Binder design against a Frankiaceae helicase

The target is a helicase from Frankiaceae, possibly just one domain of it: MNNEPQIAAADRARRRERLEHSVQQLSDAQVQADEDEFRLGLAALREFSHNHGHTRVPDGQLDPSGFPLATWVAGQRVAHLEDRLPPARRSALERIPGWQWEPATQR

The starting design is an 83-residue minibinder: SEREELAKLQEIYQDGEREVRRAAETAGSKEAYEERLKEIIGRAAERLAENFGEEKARKPSRRYQRNLETLREVLRHEARERQ

In silico complex, binder last:
Amino acid sequence: MNNEPQIAAADRARRRERLEHSVQQLSDAQVQADEDEFRLGLAALREFSHNHGHTRVPDGQLDPSGFPLATWVAGQRVAHLEDRLPPARRSALERIPGWQWEPATQR
Amino acid sequence: SEREELAKLQEIYQDGEREVRRAAETAGSKEAYEERLKEIIGRAAERLAENFGEEKARKPSRRYQRNLETLREVLRHEARERQ
């Protein structure tokens, strides 16, 4: 008897599994890179807060290691305002002394 | 020295951010702005490679592009808030 329908179903199942595995691997690498960048930004912001007593990073400011802190901070605020910021990241930023989601005026 | 390298990196980043802000103020269309952004990123990538070599410039170039794309989103949000 011909088992072609069972063989075709098994082939589709294996192909789906390989696709899901590949997507998961790519997603994991992207998540890790994204987490690394957030950690760097958070550390730079924490040091800025320690040195200045606030988190109003001047436009164009980099941290001493060359991280684009000013733009990164602005991006976090925009992500929050657009409900795209994960709760864990929101909490981490809120723990930094002097953090404000909507600073009133920049100098 | 390491201090001179940091200053050079900061200059490249700050020049690019200034150019993006100017392009956002002066471009007559979204398409013109996007083309200008590609040029700004390309010139900055060349400066990074010239100053640090292609291998050492690889990560900074990728971060620079992401930084300018984030700046674009920030500027778009600010424009909406003024309306």

All structures and effects on binding described here come from computation, not from experiment.

1. With isoleucine in place of the binder's Val74 and asparagine in place of Arg80, the mutant is expected to be a weaker binder than the starting design, which remains the incumbent. Val74 rests on the target's Ala74, and Arg80 forms a salt bridge with its Glu82. The mutant has no reliable docked structure, so the swaps cannot be judged separately.

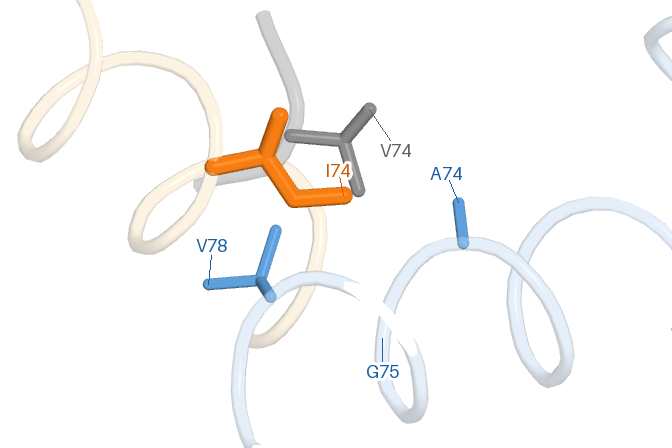
Isoleucine in place of Val74 near the target's Ala74, Gly75 and Val78, with old side chains gray, new ones orange and target residues blue in all close-ups. In every panel, a dashed line is a polar contact in that particular model; a bond that most other predictions lack is treated as absent in the text.

2. Tyrosine in place of Pro60 and isoleucine in place of Thr70 give what is expected to be a much stronger binder, and the new incumbent. Ile70 keeps the contact with the target's Thr71 and reaches its Trp72, while the binder's Gln10 gains a hydrogen bond to the backbone of target Leu62. Neither residue at position 60 holds a steady contact, though removing a proline may steady the third helix.

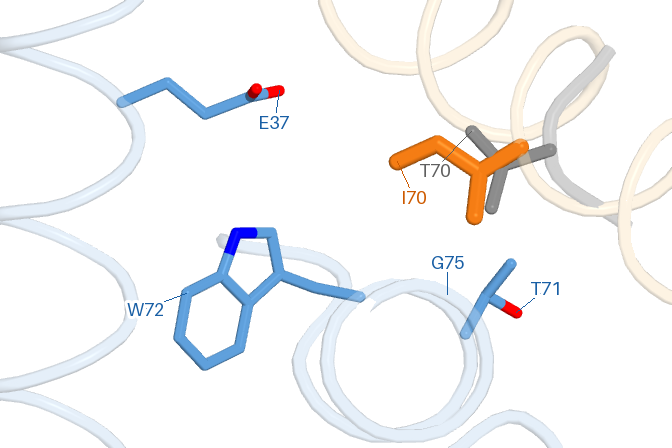
Isoleucine in place of Thr70, with the target's Glu37, Thr71, Trp72 and Gly75.

3. A mutant with phenylalanine in place of Leu9 and serine in place of Arg76 is expected to be a much weaker binder. In the incumbent, Leu9 lies against the target's Leu62, and Arg76 pairs with its Glu82, albeit close to its Arg84. The ring may be too bulky, but the mutant's placement is too uncertain to tell.

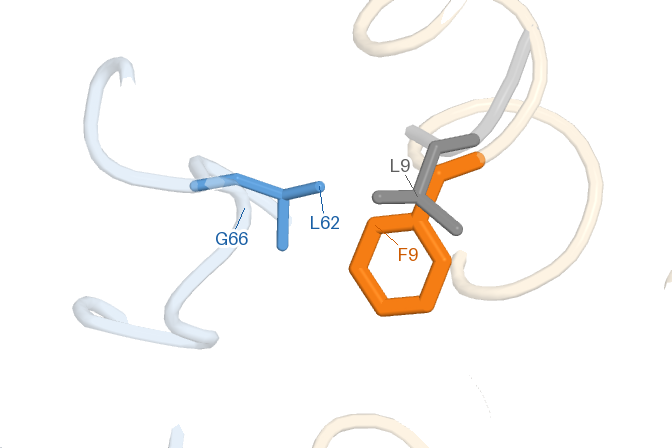
Phenylalanine in place of Leu9, overlaid on the incumbent's pose, by the target's Leu62 and Gly66.

4. Leucine in place of Gln10, together with alanine in place of Val74, is also expected to make a far weaker binder. No dependable pose emerges. Leucine cannot make glutamine's hydrogen bond to the backbone of target Leu62, and alanine offers less surface than valine to the target's Ala74 and Val78. Either loss could matter.

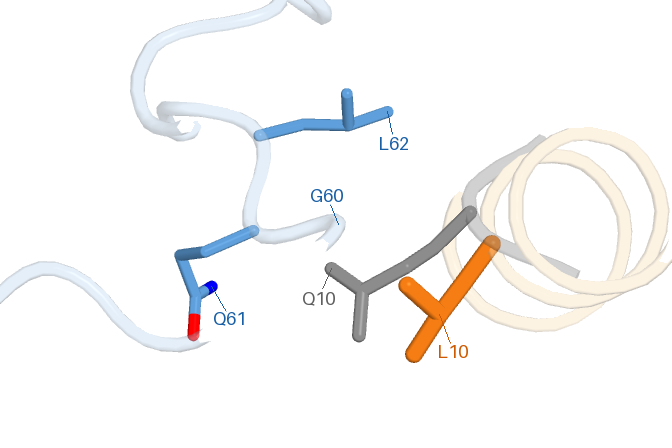
Leucine in place of Gln10, overlaid on the incumbent's pose, by the target's Gly60, Gln61 and Leu62.

5. This mutant has glutamate in place of Leu9, methionine in place of Gln10 and asparagine in place of Glu73, and is expected to be a much weaker binder. It too fails to dock convincingly. The swaps put a charge where leucine met the target's Leu62, remove the amide that bonded to that residue's backbone, and take away the salt-bridge partner of target Arg84.

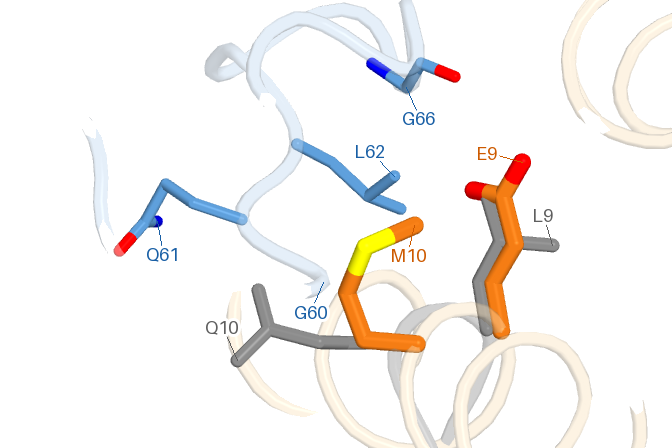
Methionine in place of Gln10 and glutamate in place of Leu9, overlaid on the incumbent's pose, by the target's Gly60, Gln61, Leu62 and Gly66.

6. With serine in place of Val74 and histidine in place of Arg80, a far weaker binder is expected. Small, polar serine seems a poor match for the target's Ala74 and Val78, and histidine is unlikely to preserve the salt bridge to its Glu82. Without a trustworthy pose, both explanations remain inferences.

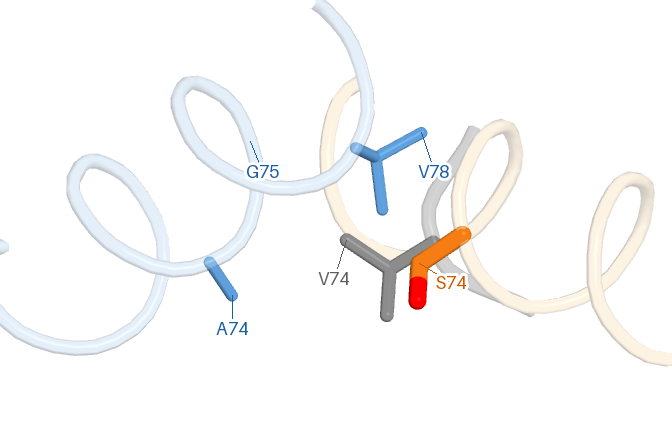
Serine in place of Val74, overlaid on the incumbent's pose, by the target's Ala74, Gly75 and Val78.

7. Tyrosine in place of Asn67 and aspartate in place of Glu73 are expected to yield a weaker binder. Asp73 still pairs with the target's Arg84. Tyr67 sits on target Pro68 and Thr71 as asparagine did, but lacks its hydrogen bond to Thr71, and the binder's Gln10 and Glu17 lose hydrogen bonds too. A large ring here may push the neighboring helix out of position.

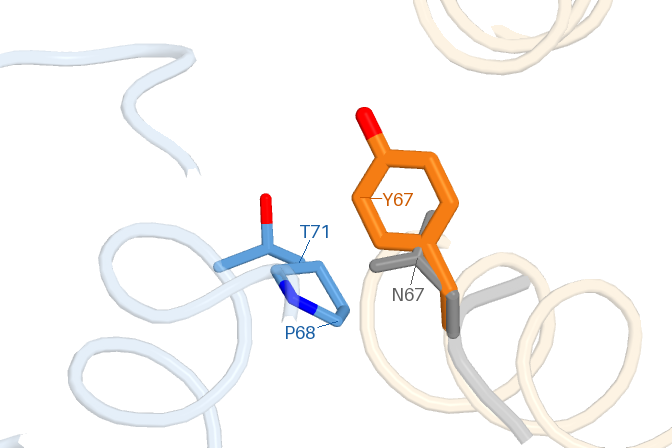
Tyrosine in place of Asn67 by the target's Pro68 and Thr71, with the incumbent overlaid on the mutant's pose.

8. Given tryptophan in place of Arg63 and alanine in place of Asn67, the mutant is expected to be a much stronger binder and becomes the incumbent. Arginine made a hydrogen bond to the backbone of target Ser65, whereas tryptophan spreads over the target's Leu40, Gly66, Phe67 and Pro68, a largely nonpolar patch well suited to a ring. Ala67 still touches target Pro68 and Thr71. The binder's Gln10 and Tyr13 gain hydrogen bonds, to the target's Gly60 backbone and Thr71 respectively. Both swaps may contribute.

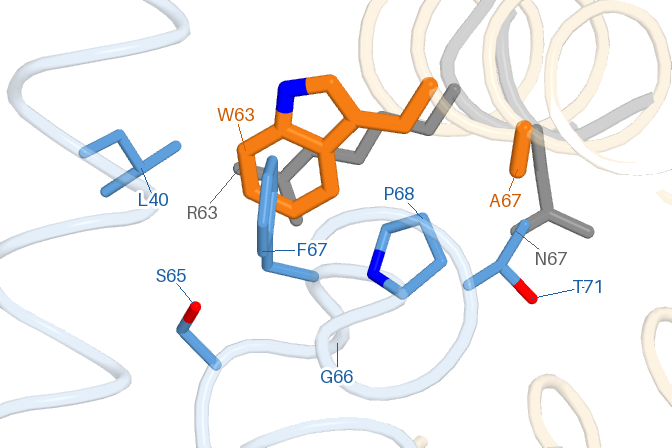
Tryptophan in place of Arg63 and alanine in place of Asn67, with the target's Leu40, Ser65, Gly66, Phe67, Pro68 and Thr71.

9. Asparagine in place of Arg66 and tyrosine in place of Ala67 are expected to produce a far weaker binder. The salt bridge from position 66 to the target's Glu37 becomes a hydrogen bond. Tyr67 reaches no more target residues than alanine did, while the binder's Gln10 loses its bond to the backbone of target Leu62 and Tyr13 lets go of target Gly60 and Thr71. This echoes mutant 7, suggesting that position 67 has little room.

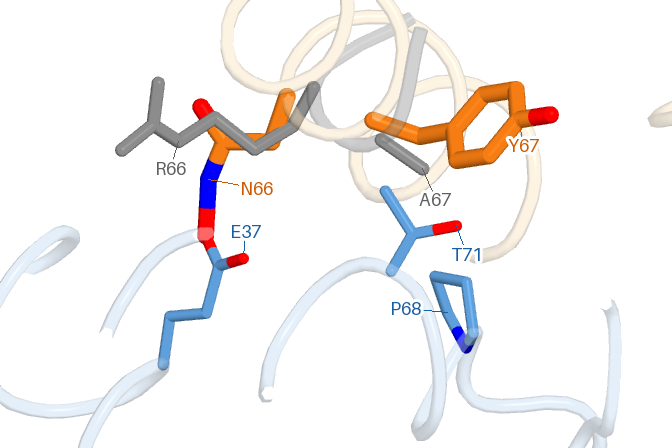
Tyrosine in place of Ala67 and asparagine in place of Arg66, with the target's Glu37, Pro68 and Thr71.

10. With glutamine in place of Arg66 and threonine in place of Arg76, the mutant is expected to be an equally good binder, and the incumbent stays. Gln66 only grazes the target's Glu37, and Thr76 has no lasting contact. Two salt bridges disappear at no apparent cost, perhaps because exposed ion pairs compete with water. Removing Arg76 also relieves a possible repulsion from target Arg84.

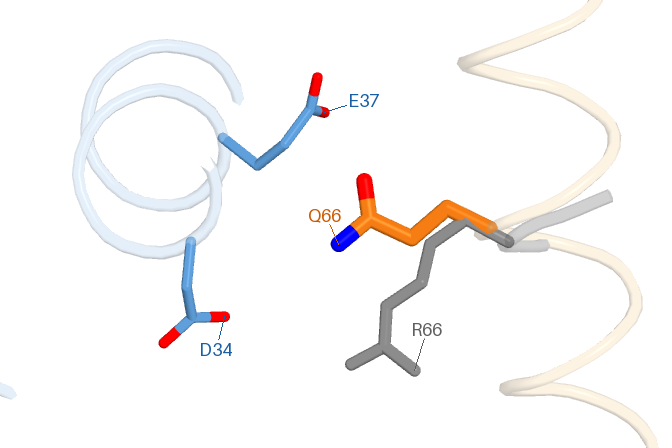
Glutamine in place of Arg66, with the target's Asp34 and Glu37.

11. Phenylalanine in place of Tyr64, threonine in place of Ile70 and phenylalanine in place of His77 give what is expected to be a stronger binder, which takes over as incumbent. Tyr64 had no steady contact, but Phe64 settles on the target's Leu62 and Pro68. Phe77 gives up histidine's hydrogen bond to target Glu82 and lies against Val78, Leu81 and Glu82. Greater nonpolar burial plausibly explains the gain. The restored Thr70 still meets target Thr71, so isoleucine is not essential there.

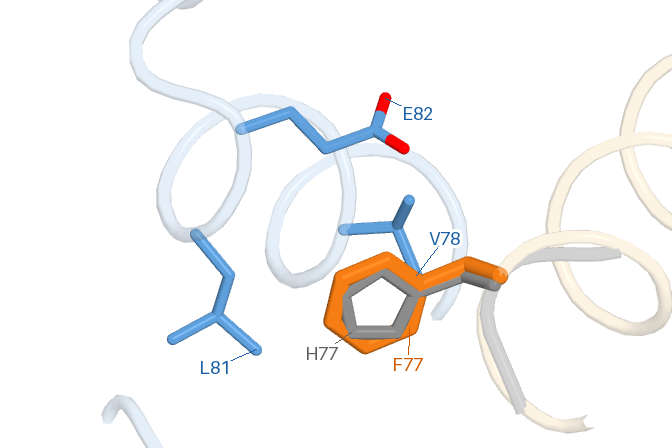
Phenylalanine in place of His77, with the target's Val78, Leu81 and Glu82.

12. Methionine in place of Glu17 and glutamine in place of Arg66 are expected to leave a binder of similar strength, so the incumbent stands. Met17 trades a hydrogen bond to the target's Thr71 for contact with its Gly60. The salt bridges from position 66 to target Asp34 and Glu37 vanish, while the binder's Arg21 gains one to target Asp59. These changes may offset one another.

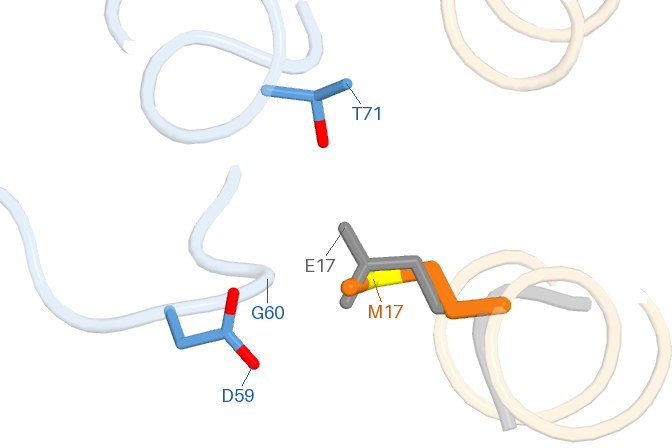
Methionine in place of Glu17, with the target's Asp59, Gly60 and Thr71.

13. With aspartate in place of Glu17 and tryptophan in place of Tyr60, a comparable binder is expected, and neither swap is kept. The shorter Asp17 loses the hydrogen bond to target Thr71. Where tyrosine just brushed the target's Ser65, Trp60 bonds to that residue's backbone and leans on Gly66. The binder's Arg21 again pairs with target Asp59, but the added contacts bring no net gain.

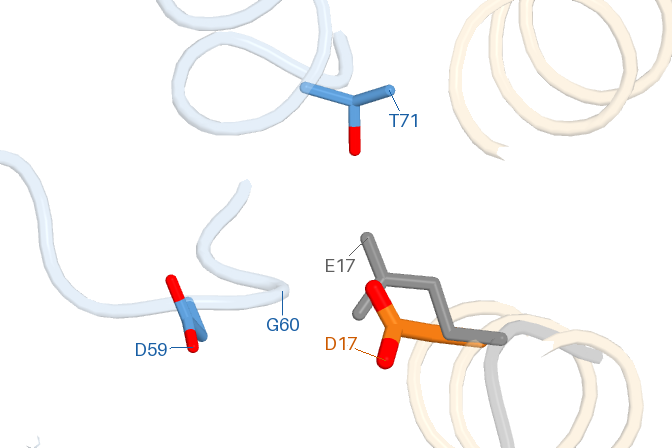
Aspartate in place of Glu17, with the target's Asp59, Gly60 and Thr71.

14. A mutant carrying phenylalanine in place of Tyr13, aspartate in place of Gln14 and serine in place of Gly53 is expected to be about as good a binder as the incumbent, which stays. Phe13 keeps the contacts with the target's Gly60, Leu62 and Pro68, while positions 14 and 53 make little or no contact. Both Tyr13's and Glu17's hydrogen bonds to target Thr71 are lost, so the ring at 13 seems to matter more than its hydroxyl.

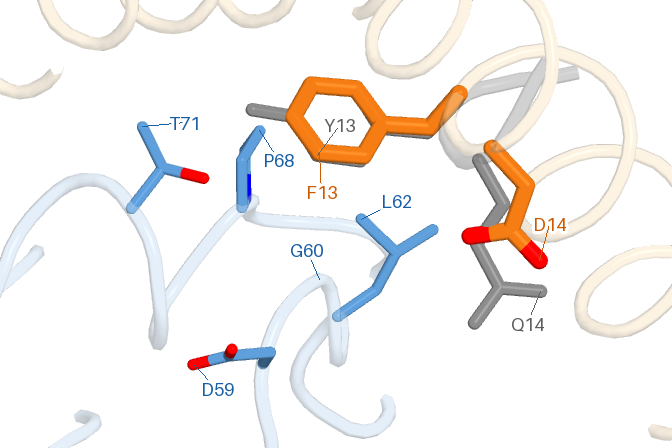
Phenylalanine in place of Tyr13 and aspartate in place of Gln14, with the target's Asp59, Gly60, Leu62, Pro68 and Thr71.

15. Arginine in place of Tyr13, tyrosine in place of Phe64 and methionine in place of Arg66 are expected to make a weaker binder. Arg13 bonds to the backbone of target Gly60 but abandons Leu62, Pro68 and Thr71. Tyr64 also leaves target Leu62, and the binder's Gln10 loses its hydrogen bond there. Met66 trades salt bridges for contact with the target's Phe67 and Trp72. The loosened hold on Leu62 is a plausible cause.

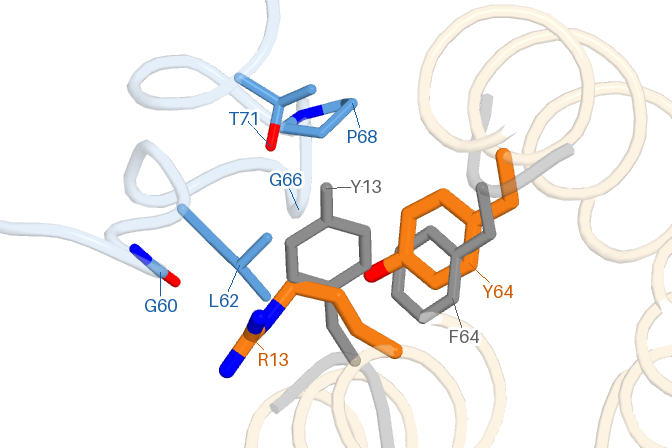
Arginine in place of Tyr13 and tyrosine in place of Phe64, with the target's Gly60, Leu62, Gly66, Pro68 and Thr71.

16. With tyrosine in place of Trp63 and glutamate in place of Val74, the mutant is expected to be a weaker binder. Tyr63 retains most of tryptophan's contacts. Glu74 leaves the target's Ala74 and Val78 for its Arg84 and Glu82, making a backbone hydrogen bond to the latter but bringing like charges together. The binder shifts, and its Gln10 loses both bonds to the target backbone. A charge probably suits valine's nonpolar site poorly.

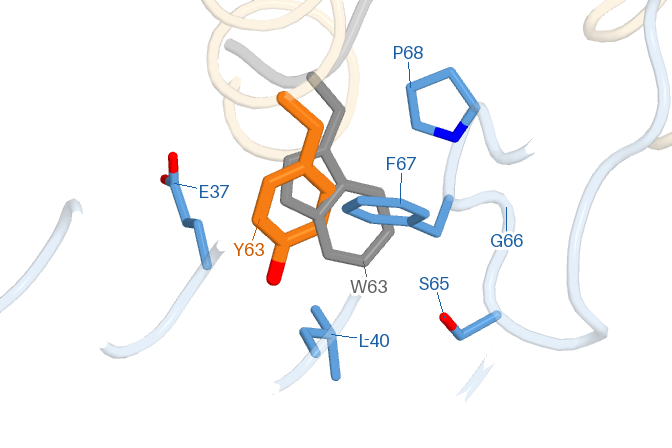
Tyrosine in place of Trp63, with the target's Glu37, Leu40, Ser65, Gly66, Phe67 and Pro68.

17. Phenylalanine in place of Trp63 and histidine in place of Arg80 are expected to give an equivalent binder, leaving the incumbent unchanged. Phe63 covers the same target residues as tryptophan, so a smaller ring appears sufficient. His80 loses the salt bridge to target Glu82 without evident harm, which points toward serine at 74 as the trouble in mutant 6.

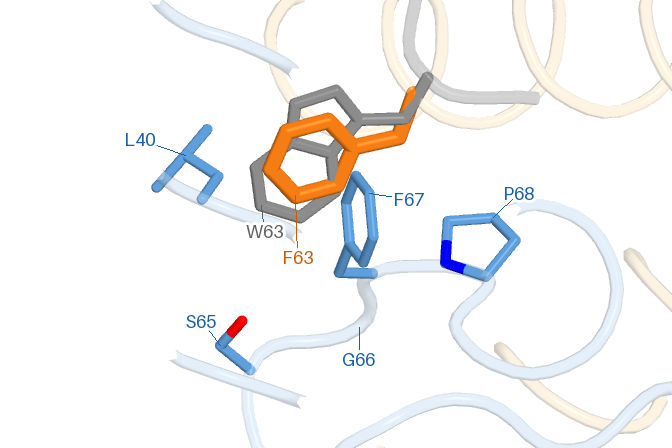
Phenylalanine in place of Trp63, with the target's Leu40, Ser65, Gly66, Phe67 and Pro68.

18. From glutamate in place of Arg21, tyrosine in place of Arg66 and leucine in place of Phe77, a weaker binder is expected. Glu21 loses arginine's faint contact with the target's Asp59 and might be repelled by it. Tyr66 rests on target Glu37 and Trp72 without salt bridges, and Leu77 holds target Val78 and Leu81 but not Glu82. The contacts single out no one cause.

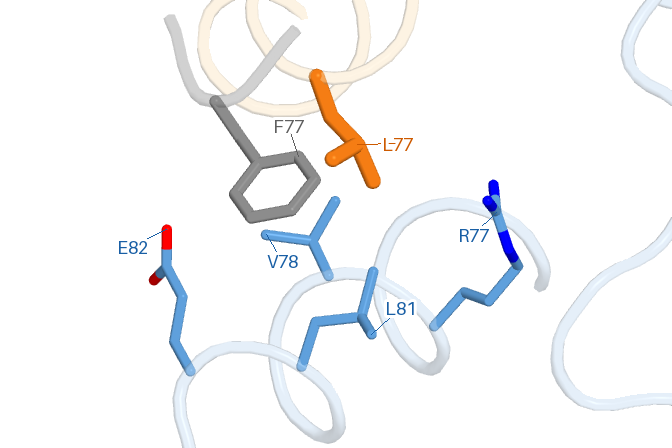
Leucine in place of Phe77, with the target's Arg77, Val78, Leu81 and Glu82.

19. Aspartate in place of Gln14 and valine in place of Phe77 are expected to make a binder of much the same strength, and the incumbent holds. Position 14 remains marginal. Val77 touches only the target's Val78, but the binder's Glu81 now meets target Leu81, perhaps compensating. Since valine is tolerated, a smaller side chain at 77 seems unlikely to explain mutant 18 alone.

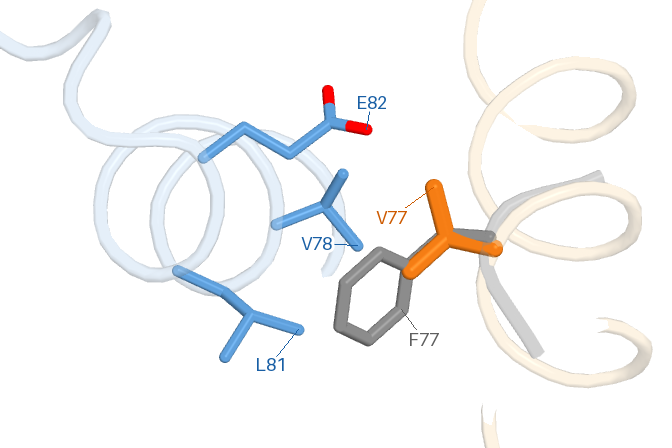
Valine in place of Phe77, with the target's Val78, Leu81 and Glu82.

The best design is mutant 11, expected to be a much stronger binder than the start, with a confidently modelled interface. It carries Tyr60, Trp63, Phe64, Ala67 and Phe77, with position 70 back to threonine: SEREELAKLQEIYQDGEREVRRAAETAGSKEAYEERLKEIIGRAAERLAENFGEEKARKYSRWFQRALETLREVLRFEARERQ

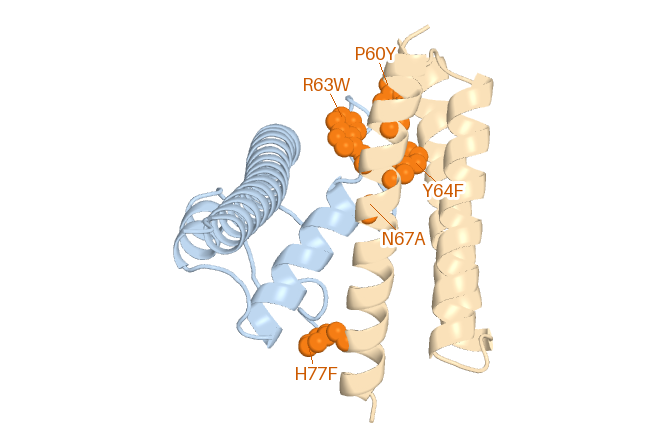
The final complex, with the target pale blue, the binder pale orange and side chains that differ from the start as orange spheres.

The predictions favor a binder that covers the target's loop from Gly60 to Pro68 with aromatic rings: tryptophan or phenylalanine at binder position 63, phenylalanine at 64, and tyrosine or phenylalanine at 13. They also favor keeping Leu9, and Gln10 with its hydrogen bonds to that loop's backbone. Position 67 seems best kept small, as alanine. Against the target's Ala74, Val78 and Leu81, the preference is for valine at binder position 74 and a nonpolar residue at 77, either phenylalanine or valine. The salt bridges from binder positions 66, 76 and 80 appear dispensable, although glutamine is the only substitute at 66 seen without a predicted loss.

Since every mutant combines swaps, the warnings are inferences, but the predictions argue against a bulky ring at 67, against replacing Val74, particularly with a polar or charged residue, and against changes that loosen the binder's hold on the target's Leu62.